# Fitting a helical minibinder to MraZ

The site considered here on MraZ, a transcriptional regulator from Actinomycetota, poses a problem of mixed chemistry. Nonpolar proline, methionine and alanine side chains lie among acidic and basic groups, spread over a helix and neighbouring strands. A binder must cover the nonpolar surface without stranding polar groups away from water.

Target sequence: MAFRGQYEHSLDGKDRLTVPARFRAALSEGIVLVAGLDPCVELYTPRGYEEFSQRFLADLNRLGKRGRMMYRRFNASAQDEGLDSAGRVRIARHLIEHAELGGPCMVVGVADHLEVWNPTRWAEHYAELDQQAERMAEELAAGPGAAG

Starting minibinder, 63 residues: SRDEYLIGLLERFAPRMIKYAKSKAQVRDIARRLKKVLRRMGDNPRAKKLERTVDKLEKAALA

This is the structural model for those sequences.
């Protein structure tokens, strides 16, 4: 299942995020939470995180400092969690602090994972993406072949 | 439209973000970031109205 869409949810007083109902079946086998490179928390299925790790992290040269830092950055901050009976997932304090979560949240589907954002930070990010979308599409096209 | 999406989003979230802020510094930061986004929309009347609402919410929260 590909994760898509934008959903308004909340973090409760026990640091639990209500996951959009449509994604709960896909996350029923567990959730891997990591600190994103942007100020968000990324949620993967266990299989999805394994694929992300093997495709993007395992190819890093871990004999090099930058490779070790990136591999450690994602894996040491990662949290293995599950949904509770109400469809909520607990988010560790360090992830909450990384993304500045504190009540209202945006949950965004980005194909192979979900992202959980502070809504103020999401609005800034979305305005920047939307402003640059035409330019980025033209740059990626590099010619007529990019139409999908 | 893009501006309508952002305005609608911020209309729903701005009061809650300011209400749940943990400090006066967070209130100021939230308000600053919200207004920065709204100012990108030029003379849009809804954006200007929401900017004034954010100022009002900020002032009340800092009182």
């Amino acid at each position: 299942m590909a994760f898509r869409g934008q959903y308004e949810h909340s973090l409760d007083g026990k640091d639990r995020l209500t996951v959009p109902a449509r994604f709960r079946a896909a996350l029923s086998e567990g959730i891997v939470l990591v600190a994103g490179l942007d100020p968000c928390v990324e949620l993967y299925t266990p299989r999805g995180y394994e694929e992300f790790s093997q495709r993007f992290l395992a190819d890093l040269n871990r004999l090099g400092k930058r490779g070790r830092m990136m591999y450690r950055r994602f894996n040491a901050s990662a949290q293995d969690e599950g949904l509770d009976s109400a469809g909520r997932v607990r988010i560790a304090r360090h992830l909450i602090e990384h993304a500045e979560l504190g009540g209202p949240c945006m949950v965004v589907g980005v194909a192979d994972h979900l992202e959980v954002w502070n809504p103020t930070r999401w609005a800034e990010h979305y305005a920047e993406l939307d402003q640059q979308a035409e330019r980025m599409a033209e740059e990626l096209a590099a010619g007529p072949g990019a139409a999908g | 439209s893009r501006d309508e999406y952002l305005i609608g989003l911020l209309e729903r979230f701005a009061p809650r973000m300011i209400k749940y802020a943990k400090s006066k510094a967070q209130v100021r930061d939230i308000a600053r970031r919200l207004k920065k986004v709204l100012r990108r929309m030029g003379d849009n009347p809804r954006a200007k109205k929401l900017e004034r609402t954010v100022d009002k919410l900020e002032k009340a929260a800092l009182a």

All structures and binding outcomes here come from computational prediction rather than measurement. The starting binder, which meets the target with its first two helices, serves as the current lead until a design improves on it.

## 1. Tyr5 to Phe and Arg16 to Lys

The binder carrying Tyr5 to Phe and Arg16 to Lys is predicted to fall far short of the current lead. In the lead's first helix, Tyr5 hydrogen-bonds to target Gln6 and Trp122, while Arg16 rests against target Pro104. The variant has no reliable docking position. Losing the tyrosine hydroxyl is a plausible cause, although the two mutations are not separated.

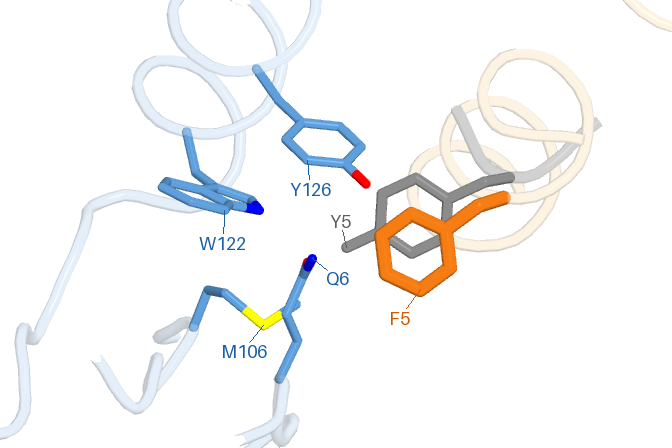
Tyr5 to Phe near target Gln6, Trp122 and Tyr126, with the old side chain gray, the new one orange and target residues blue. In every panel, a dashed line is a polar contact in that particular model; the text counts only contacts that most of the models share.

## 2. Phe13 to Trp

For predicted binding, Phe13 to Trp is detrimental. Phe13, in the first helix, lies against target Glu8, Pro104, Met106 and Pro119. The larger indole may crowd this patch, but the modelled complex is too uncertain to show it.

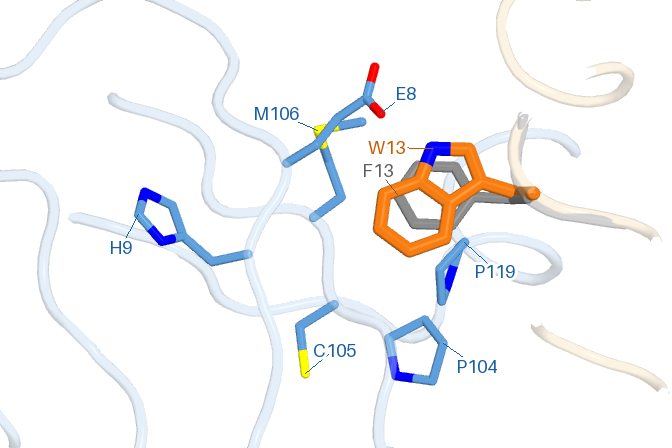
Phe13 to Trp near target Glu8, Pro104, Met106 and Pro119.

## 3. Tyr5 to Arg

With Tyr5 to Arg, the complex is expected to be much looser than the current lead's. Besides making hydrogen bonds, Tyr5 lays its ring against target Gln6 and Tyr126. Arginine can donate hydrogen bonds, but its flexible, charged chain probably cannot reproduce that geometry. No dependable arrangement emerges.

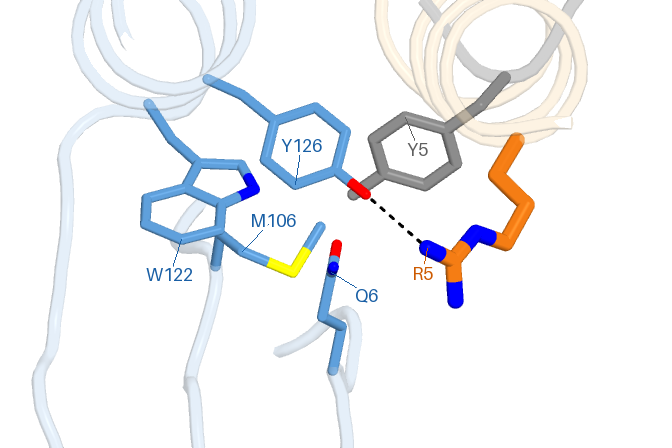
Tyr5 to Arg beside target Gln6, Trp122 and Tyr126.

## 4. Arg33 to Tyr

The design with Arg33 to Tyr greatly underperforms the current lead in modelled binding. From the second helix, Arg33 contacts target Thr120 and Arg121 and forms a salt bridge with Glu124. The variant cannot be placed with confidence. Tyrosine removes a like charge near target Arg121, but losing the salt bridge or adding a rigid ring apparently costs more.

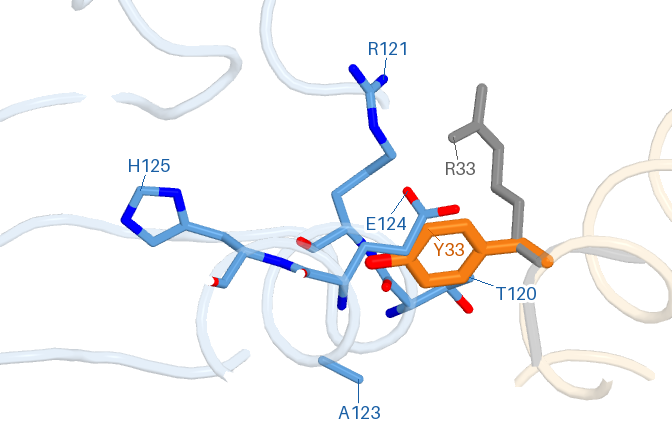
Arg33 to Tyr, overlaid on the lead's pose, near target Thr120, Arg121 and Glu124.

## 5. Phe13 to Tyr

As far as computed binding goes, Phe13 to Tyr is unfavorable. It adds only a hydroxyl to the ring that meets target Pro104, Met106 and Pro119. Extra length or a buried polar group could be responsible, though the new contacts are uncertain.

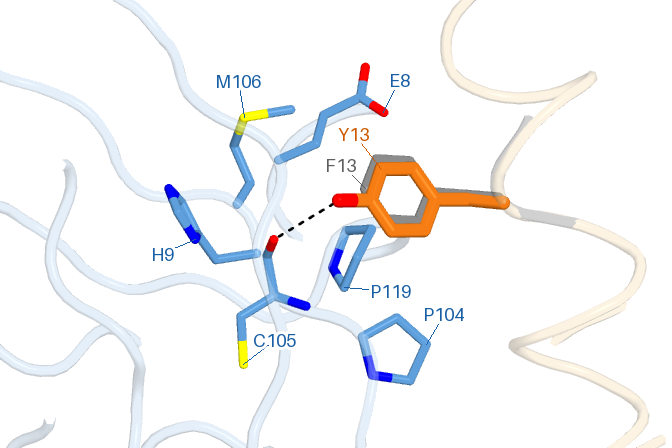
Phe13 to Tyr among target Glu8, Pro104, Met106 and Pro119.

## 6. Met17 to Asn and Leu34 to Lys

Met17 to Asn with Leu34 to Lys gives a looser predicted complex. In the current lead, Met17 of the first helix covers target Pro104 and Pro119, and Leu34 of the second touches target Thr120. Both replacements are polar and may weaken this packing, but without a trustworthy structure or single mutants the loss cannot be apportioned.

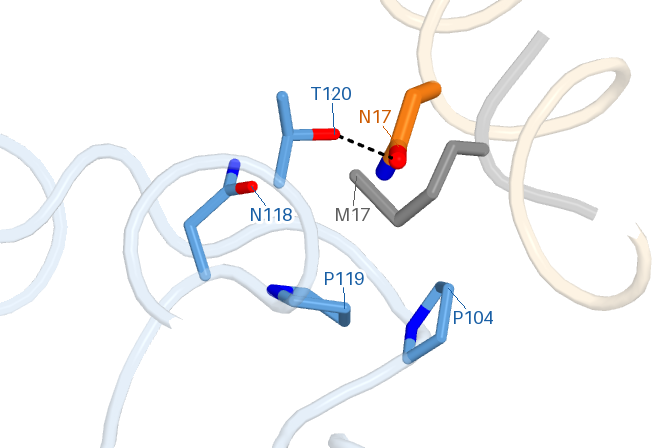
Met17 to Asn near target Pro104, Pro119 and Thr120.

## 7. Ile30 to Thr and Arg33 to Tyr

A binder bearing Ile30 to Thr and Arg33 to Tyr is expected to bind far less well than the current lead. Ile30, in the second helix, only grazes target Thr120, and the variant's placement is unresolved. Tyr33, which cannot form the salt bridge to target Glu124, already causes a large loss alone, so little can be learned about Thr30.

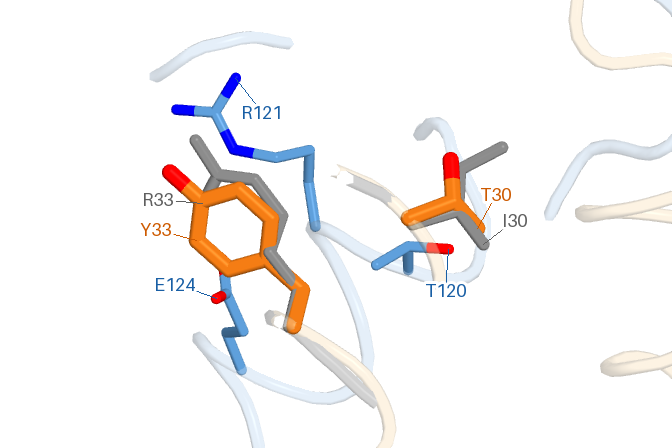
Ile30 to Thr and Arg33 to Tyr, overlaid on the lead's pose, near target Thr120, Arg121 and Glu124.

## 8. Tyr5 to Phe and Arg33 to Ile

Together, Tyr5 to Phe and Arg33 to Ile are strongly detrimental to predicted binding. Phenylalanine lacks the hydroxyl for target Gln6 and Trp122, and isoleucine lacks the charge for target Glu124. No convincing complex results, perhaps because each helix loses a polar attachment.

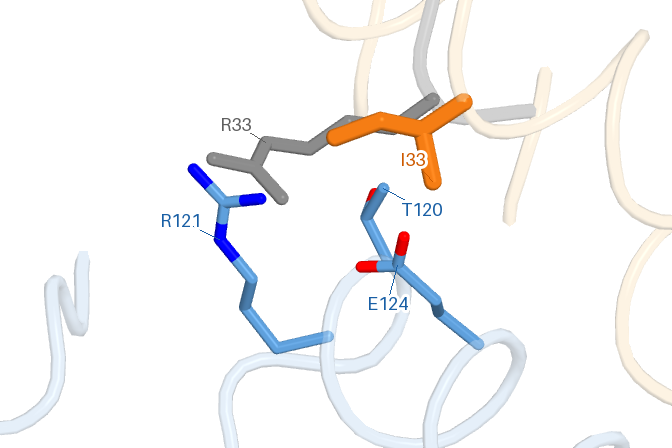
Arg33 to Ile beside target Thr120, Arg121 and Glu124.

## 9. Tyr5 to Leu and Arg12 to His

The complex with Tyr5 to Leu and Arg12 to His is modelled as much looser. Leucine offers neither ring nor hydroxyl. Arg12, in the first helix, forms a salt bridge with target Glu8 that the shorter, mostly neutral histidine is unlikely to keep. Either change could contribute, and the new interface is ill defined.

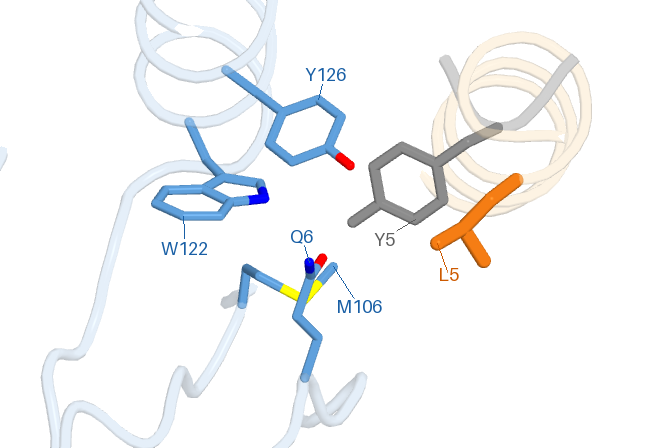
Tyr5 to Leu near target Gln6, Trp122 and Tyr126.

## 10. Arg2 to Gln and Tyr5 to Ser

The design carrying Arg2 to Gln and Tyr5 to Ser trails far behind the current lead in predicted binding. Arg2, at the start of the first helix, pairs with target Asp130 through a charge that glutamine lacks. Serine retains a hydroxyl but probably cannot reach target Gln6 and Trp122. The model is too uncertain to confirm either explanation.

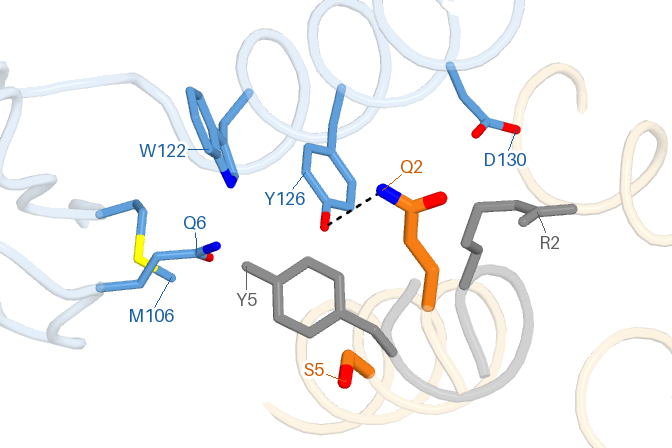
Arg2 to Gln and Tyr5 to Ser with target Gln6, Trp122, Tyr126 and Asp130.

## 11. Arg2 to Trp and Phe13 to Leu

Combining Arg2 to Trp with Phe13 to Leu is very damaging to computed binding. The pair removes the charge facing target Asp130 and the ring lying against target Pro104, Met106 and Pro119. No clear binding mode remains, and neither mutation can be singled out.

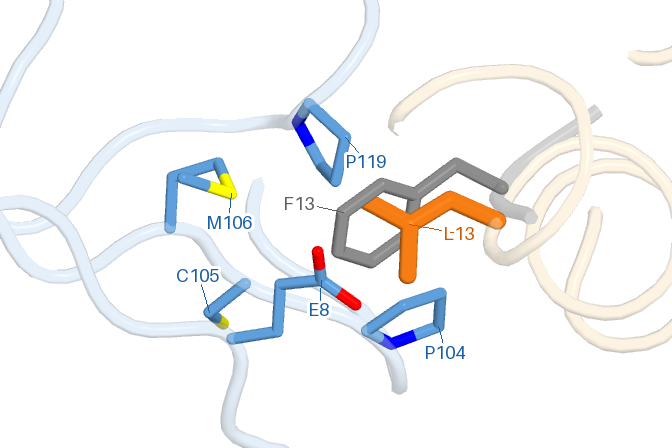
Phe13 to Leu near target Glu8, Pro104, Met106 and Pro119.

## 12. Arg40 to Glu

With Arg40 to Glu, the predicted complex is about as tight as the current lead's. Arg40, in the second helix, hydrogen-bonds to target Gln131, whereas Glu40 finds no lasting partner. Binder Arg2 also loses its salt bridge to target Asp130, and binder Leu10 its contact with target Ala123. These interactions appear dispensable in this setting, but the mutation is not kept.

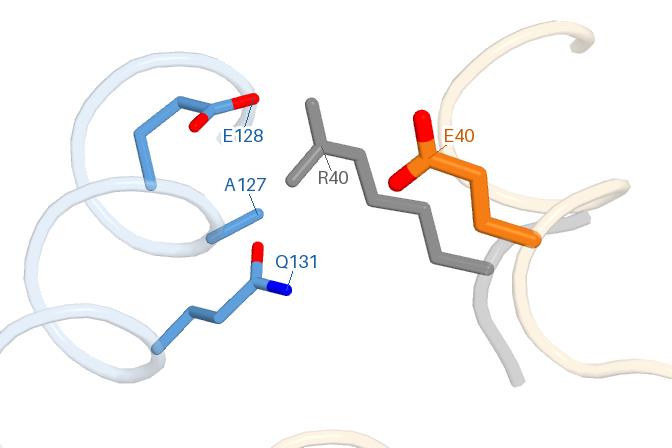
Arg40 to Glu beside target Ala127, Glu128 and Gln131.

## 13. Leu6 to Glu and Leu34 to Glu

The binder with Leu6 to Glu and Leu34 to Glu is predicted to bind far more weakly than the current lead. Leu6, in the first helix, sits against target Ala123, Tyr126 and Ala127, and Leu34 against target Thr120. The variant has no credible fit, plausibly because burying carboxylates against an already acidic helix is costly.

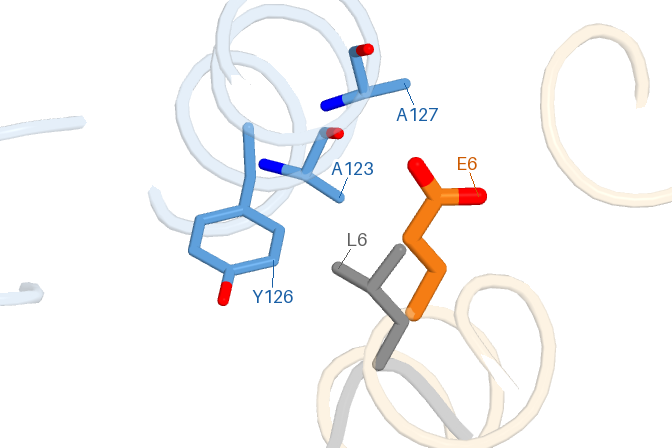
Leu6 to Glu near target Ala123, Tyr126 and Ala127.

## 14. Leu9 to Phe and Arg16 to Lys

For modelled binding, Leu9 to Phe with Arg16 to Lys is beneficial. Leu9, in the first helix, contacts only target Met106, whereas Phe9 also reaches target Pro119, Trp122 and Ala123. Lys16 keeps the contact with target Pro104. Binder Arg2 trades its salt bridge to target Asp130 for a hydrogen bond to the backbone of target Ala127.

The broad ring covering more nonpolar surface is the likeliest explanation, although it is not tested alone. Both mutations carry forward in the new lead.

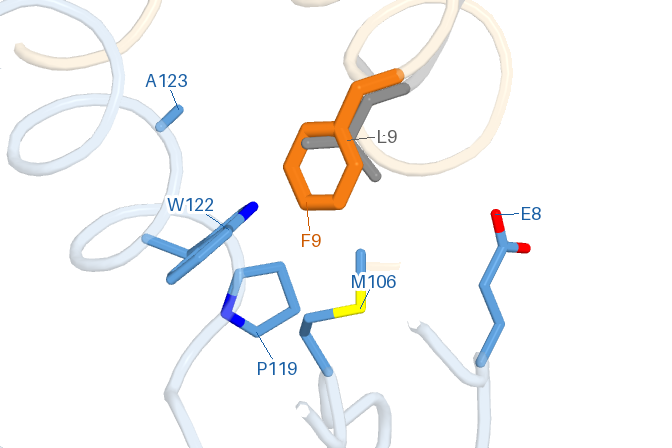
Leu9 to Phe among target Met106, Pro119, Trp122 and Ala123.

## 15. Phe13 to Ile and Tyr20 to Ser

Adding Phe13 to Ile and Tyr20 to Ser is expected to tighten the complex. In the current lead, Phe13 touches target Glu8, Pro104, Cys105 and Pro119, of which Ile13 keeps only Pro119. Ser20, late in the first helix, still meets target Pro104, and binder Phe9 gains contact with target Glu8.

A smaller residue one turn from Phe9 may let that ring settle, but Ser20 could also contribute. This design becomes the current lead.

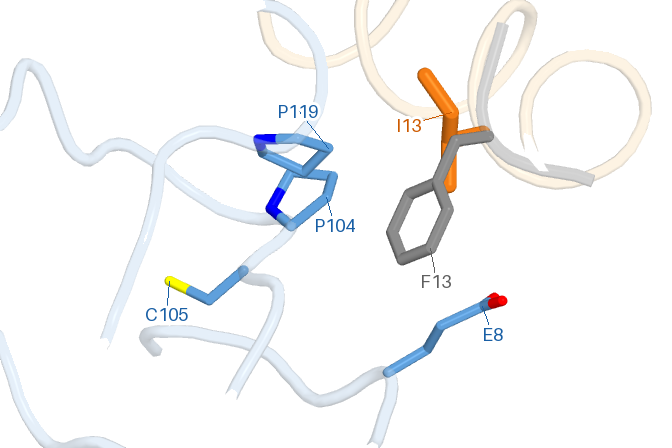
Phe13 to Ile near target Glu8, Pro104, Cys105 and Pro119.

## 16. Leu6 to Tyr

The design carrying Leu6 to Tyr falls far below the current lead in predicted binding. Leucine fits against target Ala123, Tyr126 and Ala127, where the small alanines allow a close approach. A long ring with a polar tip probably suits this space poorly, though its position cannot be established. Leu6 stays.

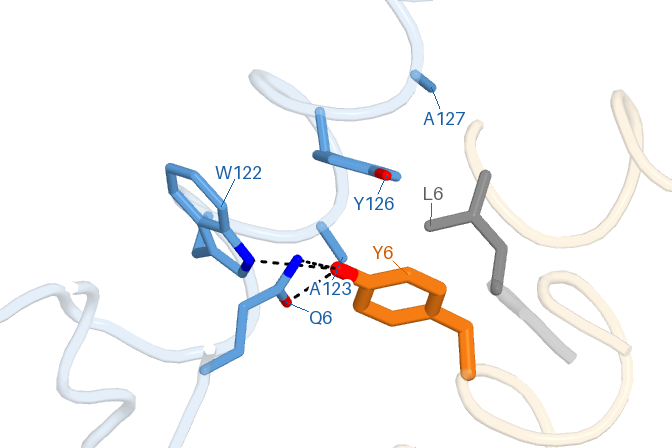
Leu6 to Tyr beside target Ala123, Tyr126 and Ala127.

## 17. Leu10 to Ile

As far as predicted binding goes, Leu10 to Ile is highly beneficial. Both isomers, in the first helix, touch target Ala123, so the contacts do not explain the gain. Branching nearer the backbone might improve the local fit. The mutation is kept.

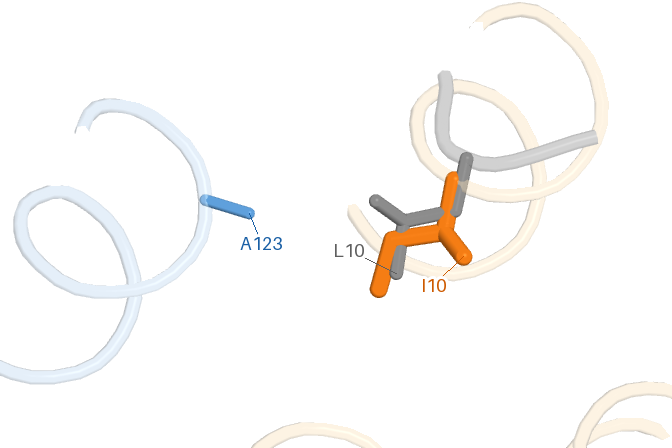
Leu10 to Ile next to target Ala123.

## What MraZ wants from a binder

The best design is design 17, which is predicted to bind far better than the start. It combines Leu9 to Phe, Leu10 to Ile, Phe13 to Ile, Arg16 to Lys and Tyr20 to Ser, and its interface is modelled with confidence.

Final sequence: SRDEYLIGFIERIAPKMIKSAKSKAQVRDIARRLKKVLRRMGDNPRAKKLERTVDKLEKAALA

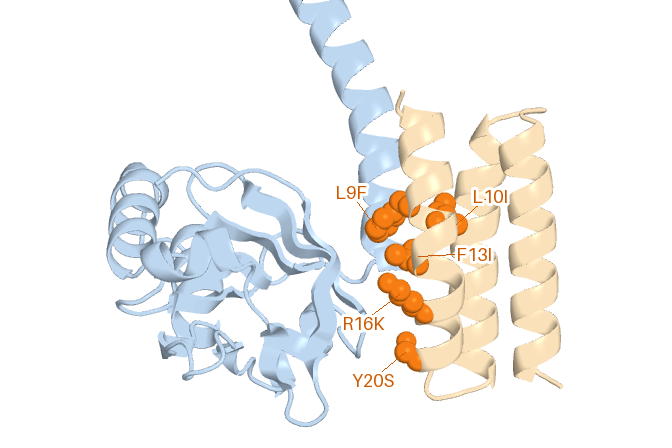
The final complex, with the target pale blue, the binder pale orange and side chains that differ from the start as orange spheres.

The predictions favor a closely fitted nonpolar face on the binder's first helix: Leu6 against the target helix, aromatic Phe9 spanning target Met106 to Ala123, and branched Ile10 on target Ala123. Alongside Phe9, they favor the smaller pair of Ile13 and Ser20. Binder Met17 and Leu34 extend the nonpolar packing, although they are tested only in double mutants.

Around that face, the predictions favor Tyr5, with its ring and hydrogen bonds to target Gln6 and Trp122, and positively charged Arg33 opposite target Glu124. Binder Arg2 and Arg12 pair with target Asp130 and Glu8 in the final model, but their separate value is untested, while position 40 tolerates charge reversal in the starting design. The changes to avoid, on this computed evidence, are replacing Tyr5 or Arg33, placing tyrosine at position 6 or an enlarged ring at 13, and introducing charge into the nonpolar face.